# A nanobody against a Bacteroidales clan AA aspartic protease

The target is a clan AA aspartic protease from a Bacteroidales bacterium: MEVIIPIEIVQLEDEHNLHPIVDAKLNGEPIRLVVDTGASHTCIDRKNVKSLIKKNPEDVTNDVVMGIGSRSMKNTILTIKEISIGDLIINDYPVVALKITHINKALKLLGLHAINGLLGSDILFKYNAIIDYKNRCLTFNI

The starting nanobody, numbered sequentially along its chain, is: EVQLVESGGGLVQAGGSLRLSCVASGITISNNALAWYRQPPGNERDWVATIVKSSTVYADSVKGRFTVSRDNAKNTLYLQMNSLEPEDTATYYCWDVNDKIWGQGTLVTVSS

Computed backbone of the complex, before any changes:
């Protein structure tokens, strides 16, 4: 079964720095994700995680704090009750909470809306993703 | 058996409007990802817009001027083109992303 979602291609700095952005939902809350084949894990902006905990603390379980090479970042692994990307529904899925200020700074300089996270290789590989730059869509094969 | 047939092209003055149609036969397009492309004279086909269900994305050059819609009862995809410019002169094609089928195209000429 194919799940097709439109993507927005955003050009940063030069003509070769192209980033696909997909709309998704995190526990029903709209989010914008950069499709990032270089990210090993799907990551959600720390602000969005705080909002989810505040609204429904039971939807977030078990923290593991990881250190990564950022001075100002601490990363927590959290299980999210529901992630939806078009008709693709992913339940009880672990994500990394990250501070993504550097990406949002670049988008702001271009007059573009902020993003809320990264759609990583974990989900892309698990659901057999095809990134179609020509037709401006992302396809999952379930 | 499966066909996409575009129509509605023609000659229009700059600032004018046209509505293109793409009628599908042999398939139901309500669940398909569909796109509009255009081929300016002597150039390659350029992407214009993609629609998946009710969600659409547009090329920057047409955003705010062009609107894609579909009528599932008529099995038809539409492209409403407003505020046309001479640079919009092209043969316009519809494309079914799922079935990988091109229409034959309809020519739009925008004169100054």
């Amino acid at each position: 079964m194919e799940v097709i979602i439109p993507i927005e291609i955003v050009q940063l700095e030069d003509e070769h720095n192209l980033h696909p952005i997909v709309d998704a939902k995190l526990n029903g809350e709209p989010i914008r994700l950069v499709v990032d084949t270089g990210a090993s894990h799907t990551c959600i902006d720390r602000k969005n995680v705080k909002s989810l905990i505040k609204k429904n603390p039971e939807d977030v379980t078990n923290d593991v704090v990881m250190g990564i090479g950022s001075r100002s970042m601490k990363n927590t692994i959290l299980t999210i009750k529901e992630i939806s990307i078009g008709d693709l529904i992913i339940n009880d899925y672990p994500v990394v909470a990250l501070k993504i200020t550097h990406i949002n700074k670049a988008l702001k300089l271009l007059g573009l809306h902020a993003i809320n996270g990264l759609l990583g290789s974990d989900i892309l590989f698990k659901y057999n993703a095809i990134i179609d730059y020509k037709n401006r869509c992302l396809t999952f094969n379930i | 058996e499966v066909q996409l047939v575009e129509s509605g092209g023609g000659l229009v003055q700059a600032g004018g409007s046209l509505r293109l149609s793409c009628v599908a036969s042999g398939i139901t397009i309500s669940n398909n990802a569909l796109a509009w492309y255009r081929q300016p004279p002597g150039n390659e086909r350029d992407w214009v817009a993609t629609i998946v269900k009710s969600s659409t994305v547009y090329a920057d050059s047409v955003k705010g001027r062009f609107t894609v819609s579909r009528d599932n009862a008529k099995n038809t995809l539409y492209l409403q083109m407003n505020s046309l410019e001479p640079e919009d002169t092209a043969t316009y094609y519809c494309w079914d992303v799922n079935d990988k089928i091109w229409g034959q195209g309809t020519l739009v000429t925008v004169s100054s």

The structures and binding effects that follow, however plausible, are computed and have not been measured.

## The binder's loops at the target's N-terminal strand

What does A33V+V52D do to the interaction with the target? It is predicted to loosen it. In the starting binder, Ala33 of CDR1 rests on the target's Ile4, and Val52 of CDR2 covers both Ile4 and Pro6. The variant has no reliable placement on the target. A carboxylate against that nonpolar surface is probably costly, but the bulkier Val33 could also be at fault. The starting design remains the running best.

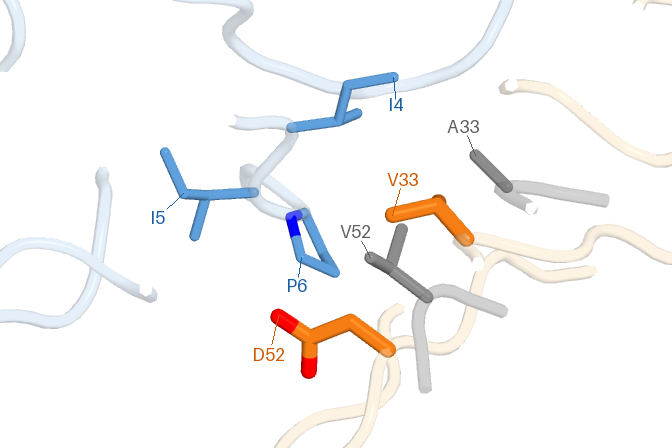
V52D and A33V beside the target's Ile4, Ile5 and Pro6, with old side chains in gray, new ones in orange and target residues in blue. Only one of the repeated predictions is pictured each time, with dashes for its possible hydrogen bonds; the description keeps to bonds found in a majority of the models.

Is V52T+N98Q a neutral change? No, it is predicted to be beneficial. Threonine keeps valine's branched shape at binder position 52, still touching the target's Ile4 and Pro6 and now Ile5 as well. In CDR3, Asn98 only grazes the target's Glu2 and Ile4, whereas the longer Gln98 hydrogen-bonds to Glu2 and leans on Ile4. The binder's Ser55 eases away from Pro6. Either mutation could supply the gain, and both enter the running best.

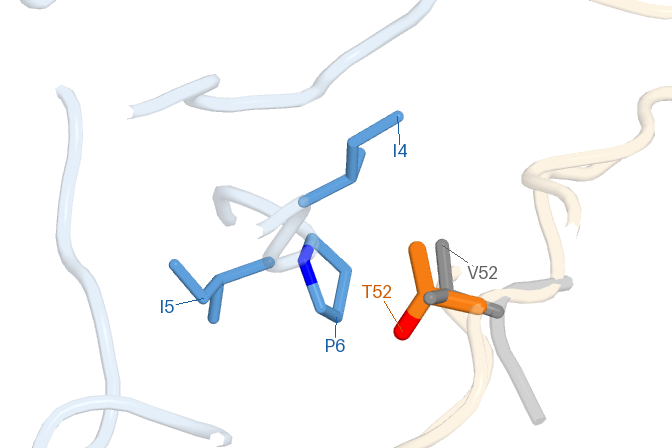
V52T beside the target's Ile4, Ile5 and Pro6.

## Along CDR2

Should T50Q be avoided? Yes, predicted binding drops sharply. The binder's Thr50 hydrogen-bonds to the backbone of the target's Asn135, and with glutamine there, no convincing complex emerges. Glutamine can form hydrogen bonds too, but its polar group sits farther out, so it plausibly overshoots a partner that threonine's short side chain just meets. Thr50 stays.

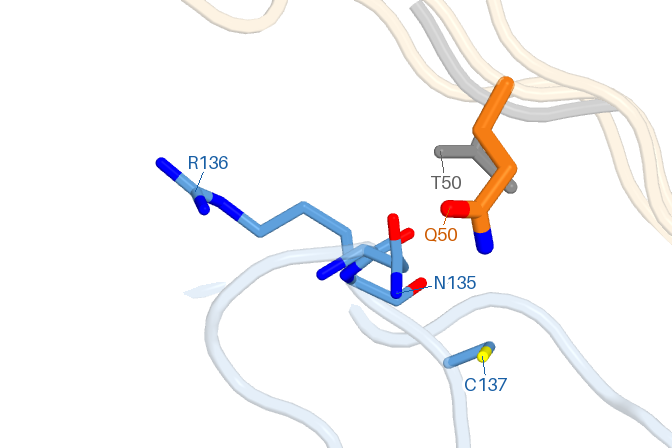
T50Q laid onto the earlier design's pose, with the target's Asn135, Arg136 and Cys137.

Would K53Y+V57I be a step backward? Yes, modelled binding worsens greatly. In the running best, Lys53 forms a salt bridge with the target's Asp87, and Val57 lies against the target's Pro6. Tyrosine cannot supply the positive charge, isoleucine needs more room than valine, and the variant's position becomes uncertain. Losing the salt bridge is a reasonable explanation, though the two effects cannot be separated. Neither mutation is kept.

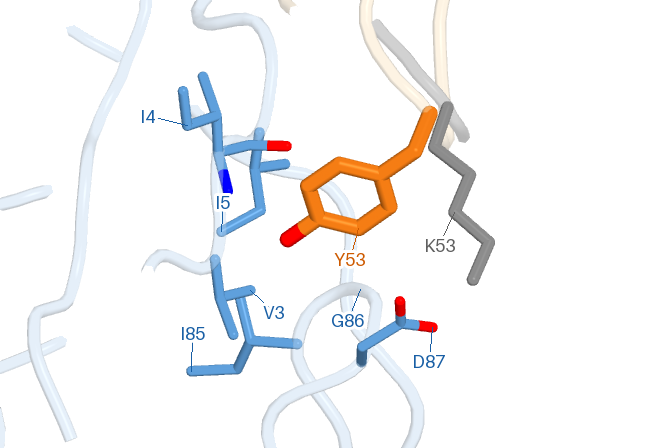
K53Y laid onto the earlier design's pose, with the target's Val3 to Ile5 and Ile85 to Asp87.

Does T50D+S54G make the binder stick better? No, it makes predicted binding much worse. The binder moves to a different pose, in which Asp50 touches the target's Gly67 and Ile68 and hydrogen-bonds to the Ile68 backbone, in place of Thr50's bond to Asn135. Binder position 54, where serine brushes Ile5 and Pro6, makes no consistent contact as glycine. New contacts in another pose need not repay the loss of the old ones, and the running best stands.

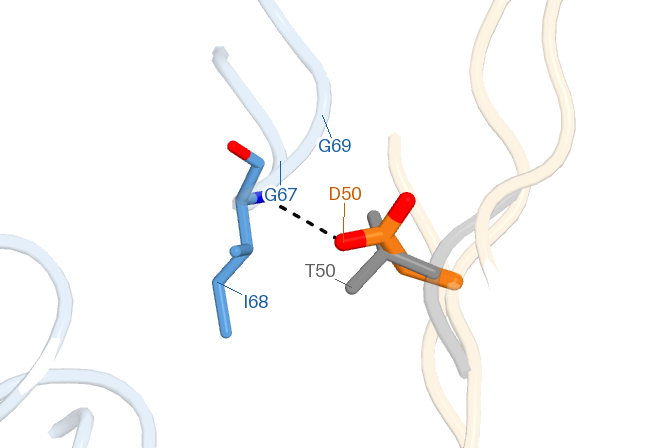
T50D with the old binder laid onto the new pose, beside the target's Gly67, Ile68 and Gly69.

Is it true that S55R would leave binding unaffected? No, binding is expected to fall steeply. The binder's Ser55 hardly reaches the target's Pro6, while Arg55 presses against it and forms a salt bridge with the target's Asp23. That looks like a gain, so the contacts do not explain the result. Perhaps confining a long, charged side chain costs more than the bridge returns. The mutation is dropped.

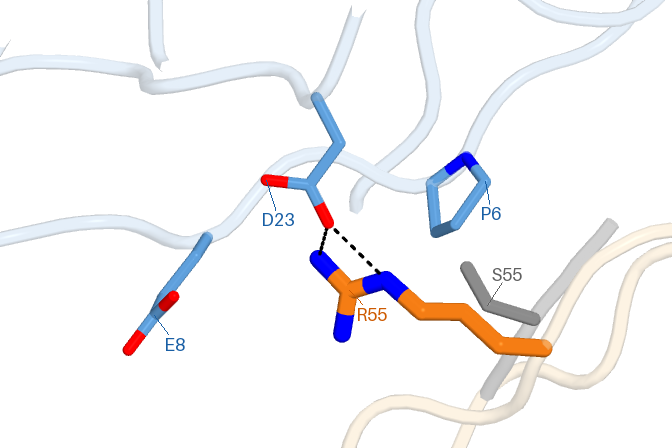
S55R with the target's Pro6, Glu8 and Asp23.

What does S55K do to the interaction? In the prediction, it loosens it greatly. Serine's faint touch on the target's Pro6 gives way to a complex that cannot be modelled with confidence. Lysine and arginine have now each been tried alone, and together they suggest that binder position 55 is a poor home for a long, positive side chain, despite the acidic target residue nearby. Ser55 remains in the running best.

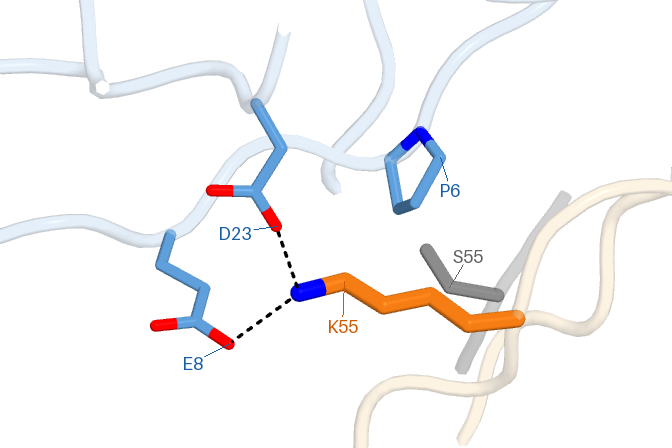
S55K with the target's Pro6, Glu8 and Asp23.

## CDR3 and CDR1

Is V97I neutral as far as binding goes? No, the computed effect is beneficial. The binder's Val97 sits against the target's Asn135, and isoleucine keeps that contact while reaching Cys137 too. One extra carbon seems to fill available space beside a fairly nonpolar side chain, with no new charge to accommodate. This is a lone mutation, so it earns the credit, and it joins the running best.

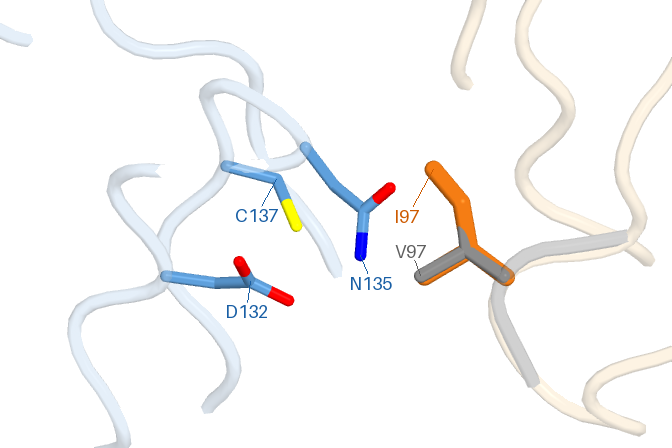
V97I with the target's Asp132, Asn135 and Cys137.

Should A33E+I97V be avoided? Yes, predicted binding drops a long way. The binder's Ala33 touches the target's Ile4, and Ile97 spans Asn135 and Cys137, but the variant finds no dependable pose. Returning to Val97 presumably gives up the last gain, yet earlier designs dock well with it. Suspicion therefore falls mainly on Glu33, which brings bulk and charge to a spot facing a hydrocarbon side chain. Ala33 and Ile97 are retained.

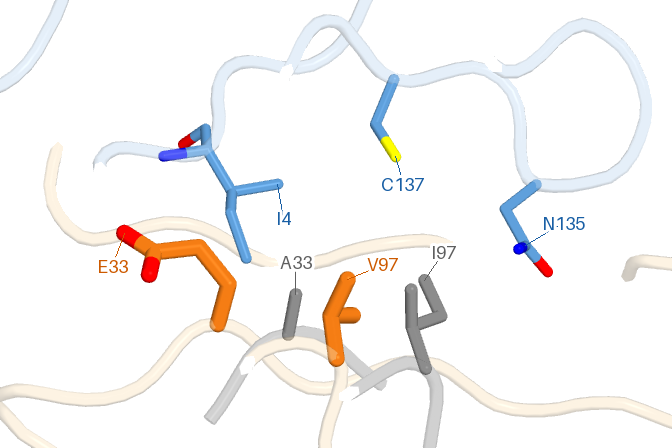
I97V and A33E with the target's Ile4, Asn135 and Cys137.

## CDR2 and the surface around the target's Pro6

Would K53N+S55L be a step backward for this binder? Yes, modelled binding worsens. Lys53's salt bridge with the target's Asp87 disappears, and the binder settles in another pose. There Asn53 meets the target's Asn62 and Asn75, with hydrogen bonds involving backbone at Asn62 and Ile77. Leu55, replacing a serine that skims Pro6, lies among the target's Arg46, Val49, Lys50 and Leu78. Either the missing charge or the added bulk could unsettle the original arrangement, and the running best is unchanged.

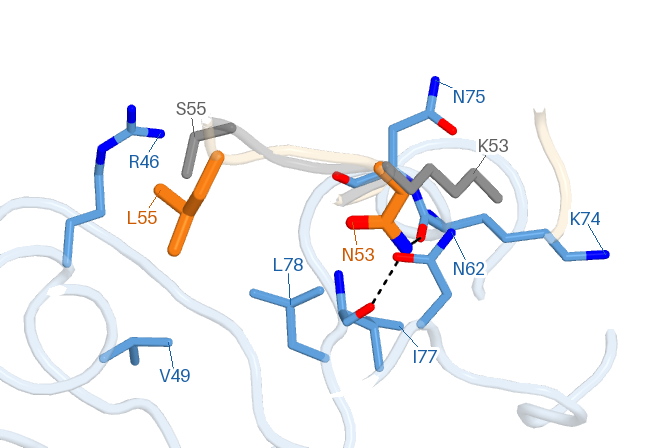
K53N and S55L with the old binder laid onto the new pose, among the target's Arg46, Val49, Asn62, Lys74, Asn75, Ile77 and Leu78.

Does T50I+V57L make the binder stick better? No, predicted binding is far worse, and the binder's placement becomes doubtful. Isoleucine is branched like Thr50 but has no hydroxyl to offer the backbone of the target's Asn135. Leucine changes both the size and the shape of the side chain with which Val57 meets the target's Pro6. The result fits a need for threonine at binder position 50, although Leu57 may share the blame. Both are discarded.

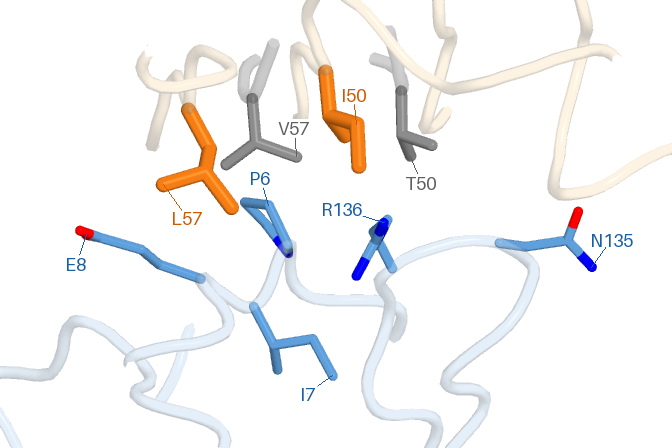
V57L and T50I with the target's Pro6, Ile7, Glu8, Asn135 and Arg136.

Is it true that S55G+T56A would leave binding unaffected? No, binding is expected to rise. Both binder positions make only glancing contact with the target's Pro6, before and after. The difference appears nearby, where the binder's Thr52 gains a hydrogen bond to the backbone of the target's Ile4. Smaller side chains, or glycine's freer backbone, may let CDR2 settle more favorably against the strand. The pair is carried forward as the new running best.

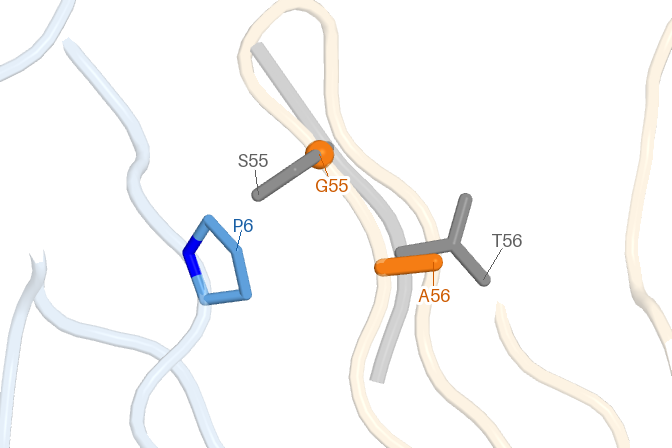
S55G and T56A beside the target's Pro6.

What does T52V+G55S, which restores two starting residues, do to the interaction? It is predicted to loosen it. Val52 still covers the target's Ile4 and Pro6, but it loses Ile5 and cannot make threonine's hydrogen bond to the Ile4 backbone. Ser55 sits more firmly on Pro6 than glycine does. Elsewhere, the binder's Lys53 no longer nestles against Asp87, and its Ile97 loses Cys137, which suggests a small shift across the interface. The running best keeps Thr52 and Gly55.

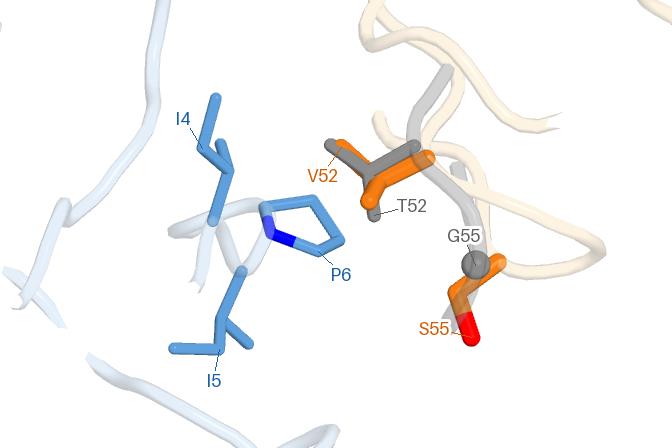
T52V and G55S with the target's Ile4, Ile5 and Pro6.

Is T50V+T52S a neutral change? No, it is strongly detrimental in the prediction, and no trustworthy pose results. The two mutations remove different parts of a threonine. Val50 keeps the shape but lacks the hydroxyl that bonds to the target's Asn135 backbone. Ser52 keeps the hydroxyl but lacks the methyl group that probably helps cover the target's Ile4 to Pro6. We cannot tell which loss matters more from this round, and both threonines stay.

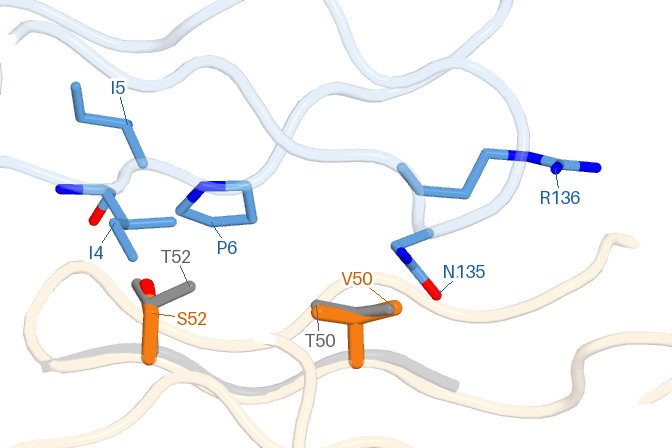
T52S and T50V laid onto the earlier design's pose, with the target's Ile4, Ile5, Pro6, Asn135 and Arg136.

Should V57F be avoided? Yes, computed binding drops heavily. In the running best, Val57 now lies along the target's Pro6, Ile7 and Glu8, and phenylalanine touches the very same residues. The contacts alone therefore give no reason for the fall. The ring may be too large for a surface that valine already covers, which would also fit the poor rounds containing Ile57 and Leu57. Valine is kept.

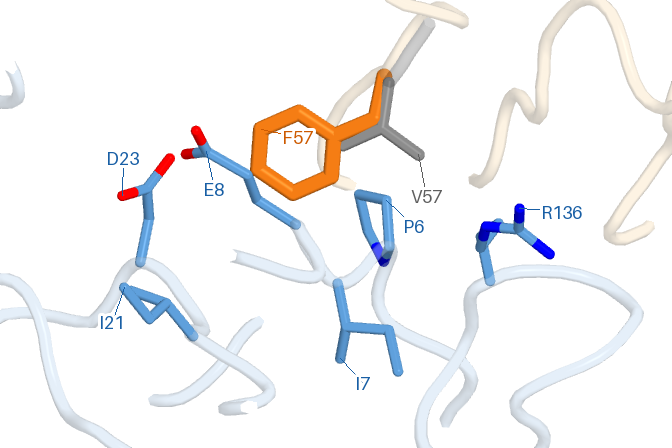
V57F with the target's Pro6, Ile7, Glu8, Ile21, Asp23 and Arg136.

Would T52L be a step backward? Yes, predicted binding worsens by a wide margin. Leucine touches the target's Ile4, Ile5 and Pro6 just as threonine does, but the hydrogen bond to the Ile4 backbone is gone, and the binder's Lys53 loses its close fit against Asp87. Since valine also lacks a hydroxyl and fares less badly, leucine's greater size probably adds to the penalty. Thr52 stays.

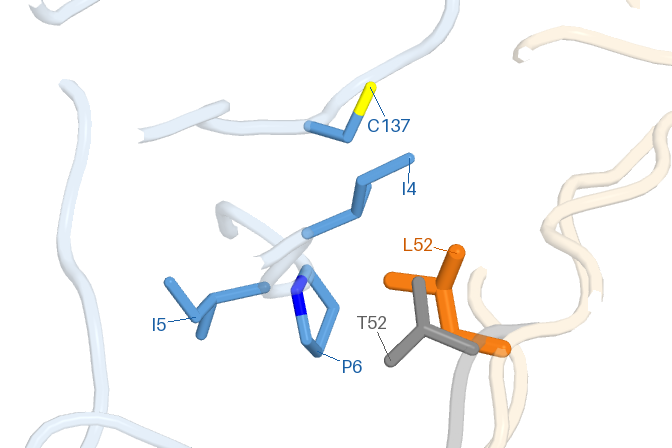
T52L with the target's Ile4, Ile5, Pro6 and Cys137.

## The interface as a whole

The best design overall carries V52T+S55G+T56A+V97I+N98Q. It is predicted to bind far better than the start, with a confidently modelled interface.

Its sequence is: EVQLVESGGGLVQAGGSLRLSCVASGITISNNALAWYRQPPGNERDWVATITKSGAVYADSVKGRFTVSRDNAKNTLYLQMNSLEPEDTATYYCWDIQDKIWGQGTLVTVSS

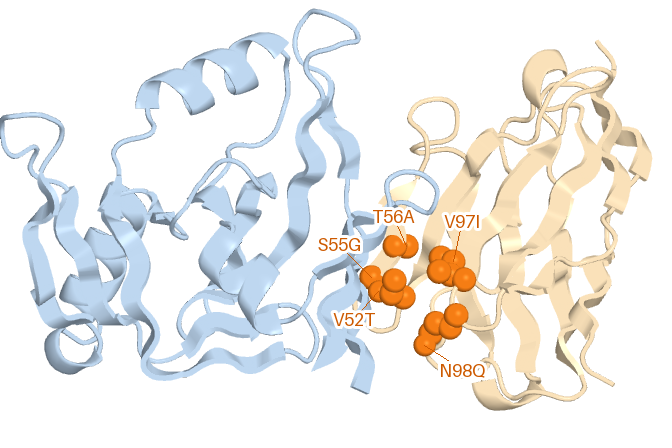
The final complex, with the target in pale blue, the binder in pale orange and the side chains that differ from the start as orange spheres.

So what does this target want? Along its stretch from Ile4 to Glu8, the predictions favor compact binder side chains: Ala33 against Ile4, Val57 over Pro6 to Glu8, and Thr52, which combines nonpolar contact with a hydrogen bond to the target's backbone. The small Gly55 and Ala56 are favored as a pair. Gln98 also rests on Ile4, though its earlier bond to Glu2 is not seen in the final model.

Around the target's Lys134 to Cys137, the predictions favor Thr50's short reach to the Asn135 backbone and Ile97's nonpolar cover of Asn135 and Cys137. The binder's Tyr37 and Trp95 hydrogen-bond to Asn135, Tyr37 also bonds to the Lys134 backbone, and Trp47 lies against Arg136, though none of these three is tested by mutation. Two salt bridges complete the interface, from the binder's Lys53 to the target's Asp87 and from its untested Lys63 to Glu8.

The clearest things to avoid in these predictions are glutamine at binder position 50, leucine at 52, long positive side chains at 55 and an aromatic ring at 57. Paired mutations also argue against any other replacement tried for Thr50, removing Lys53's charge, or putting an acid at 33 or 52. On this target, the models favor small, well-fitted side chains and hydrogen bonds to the backbone over added bulk.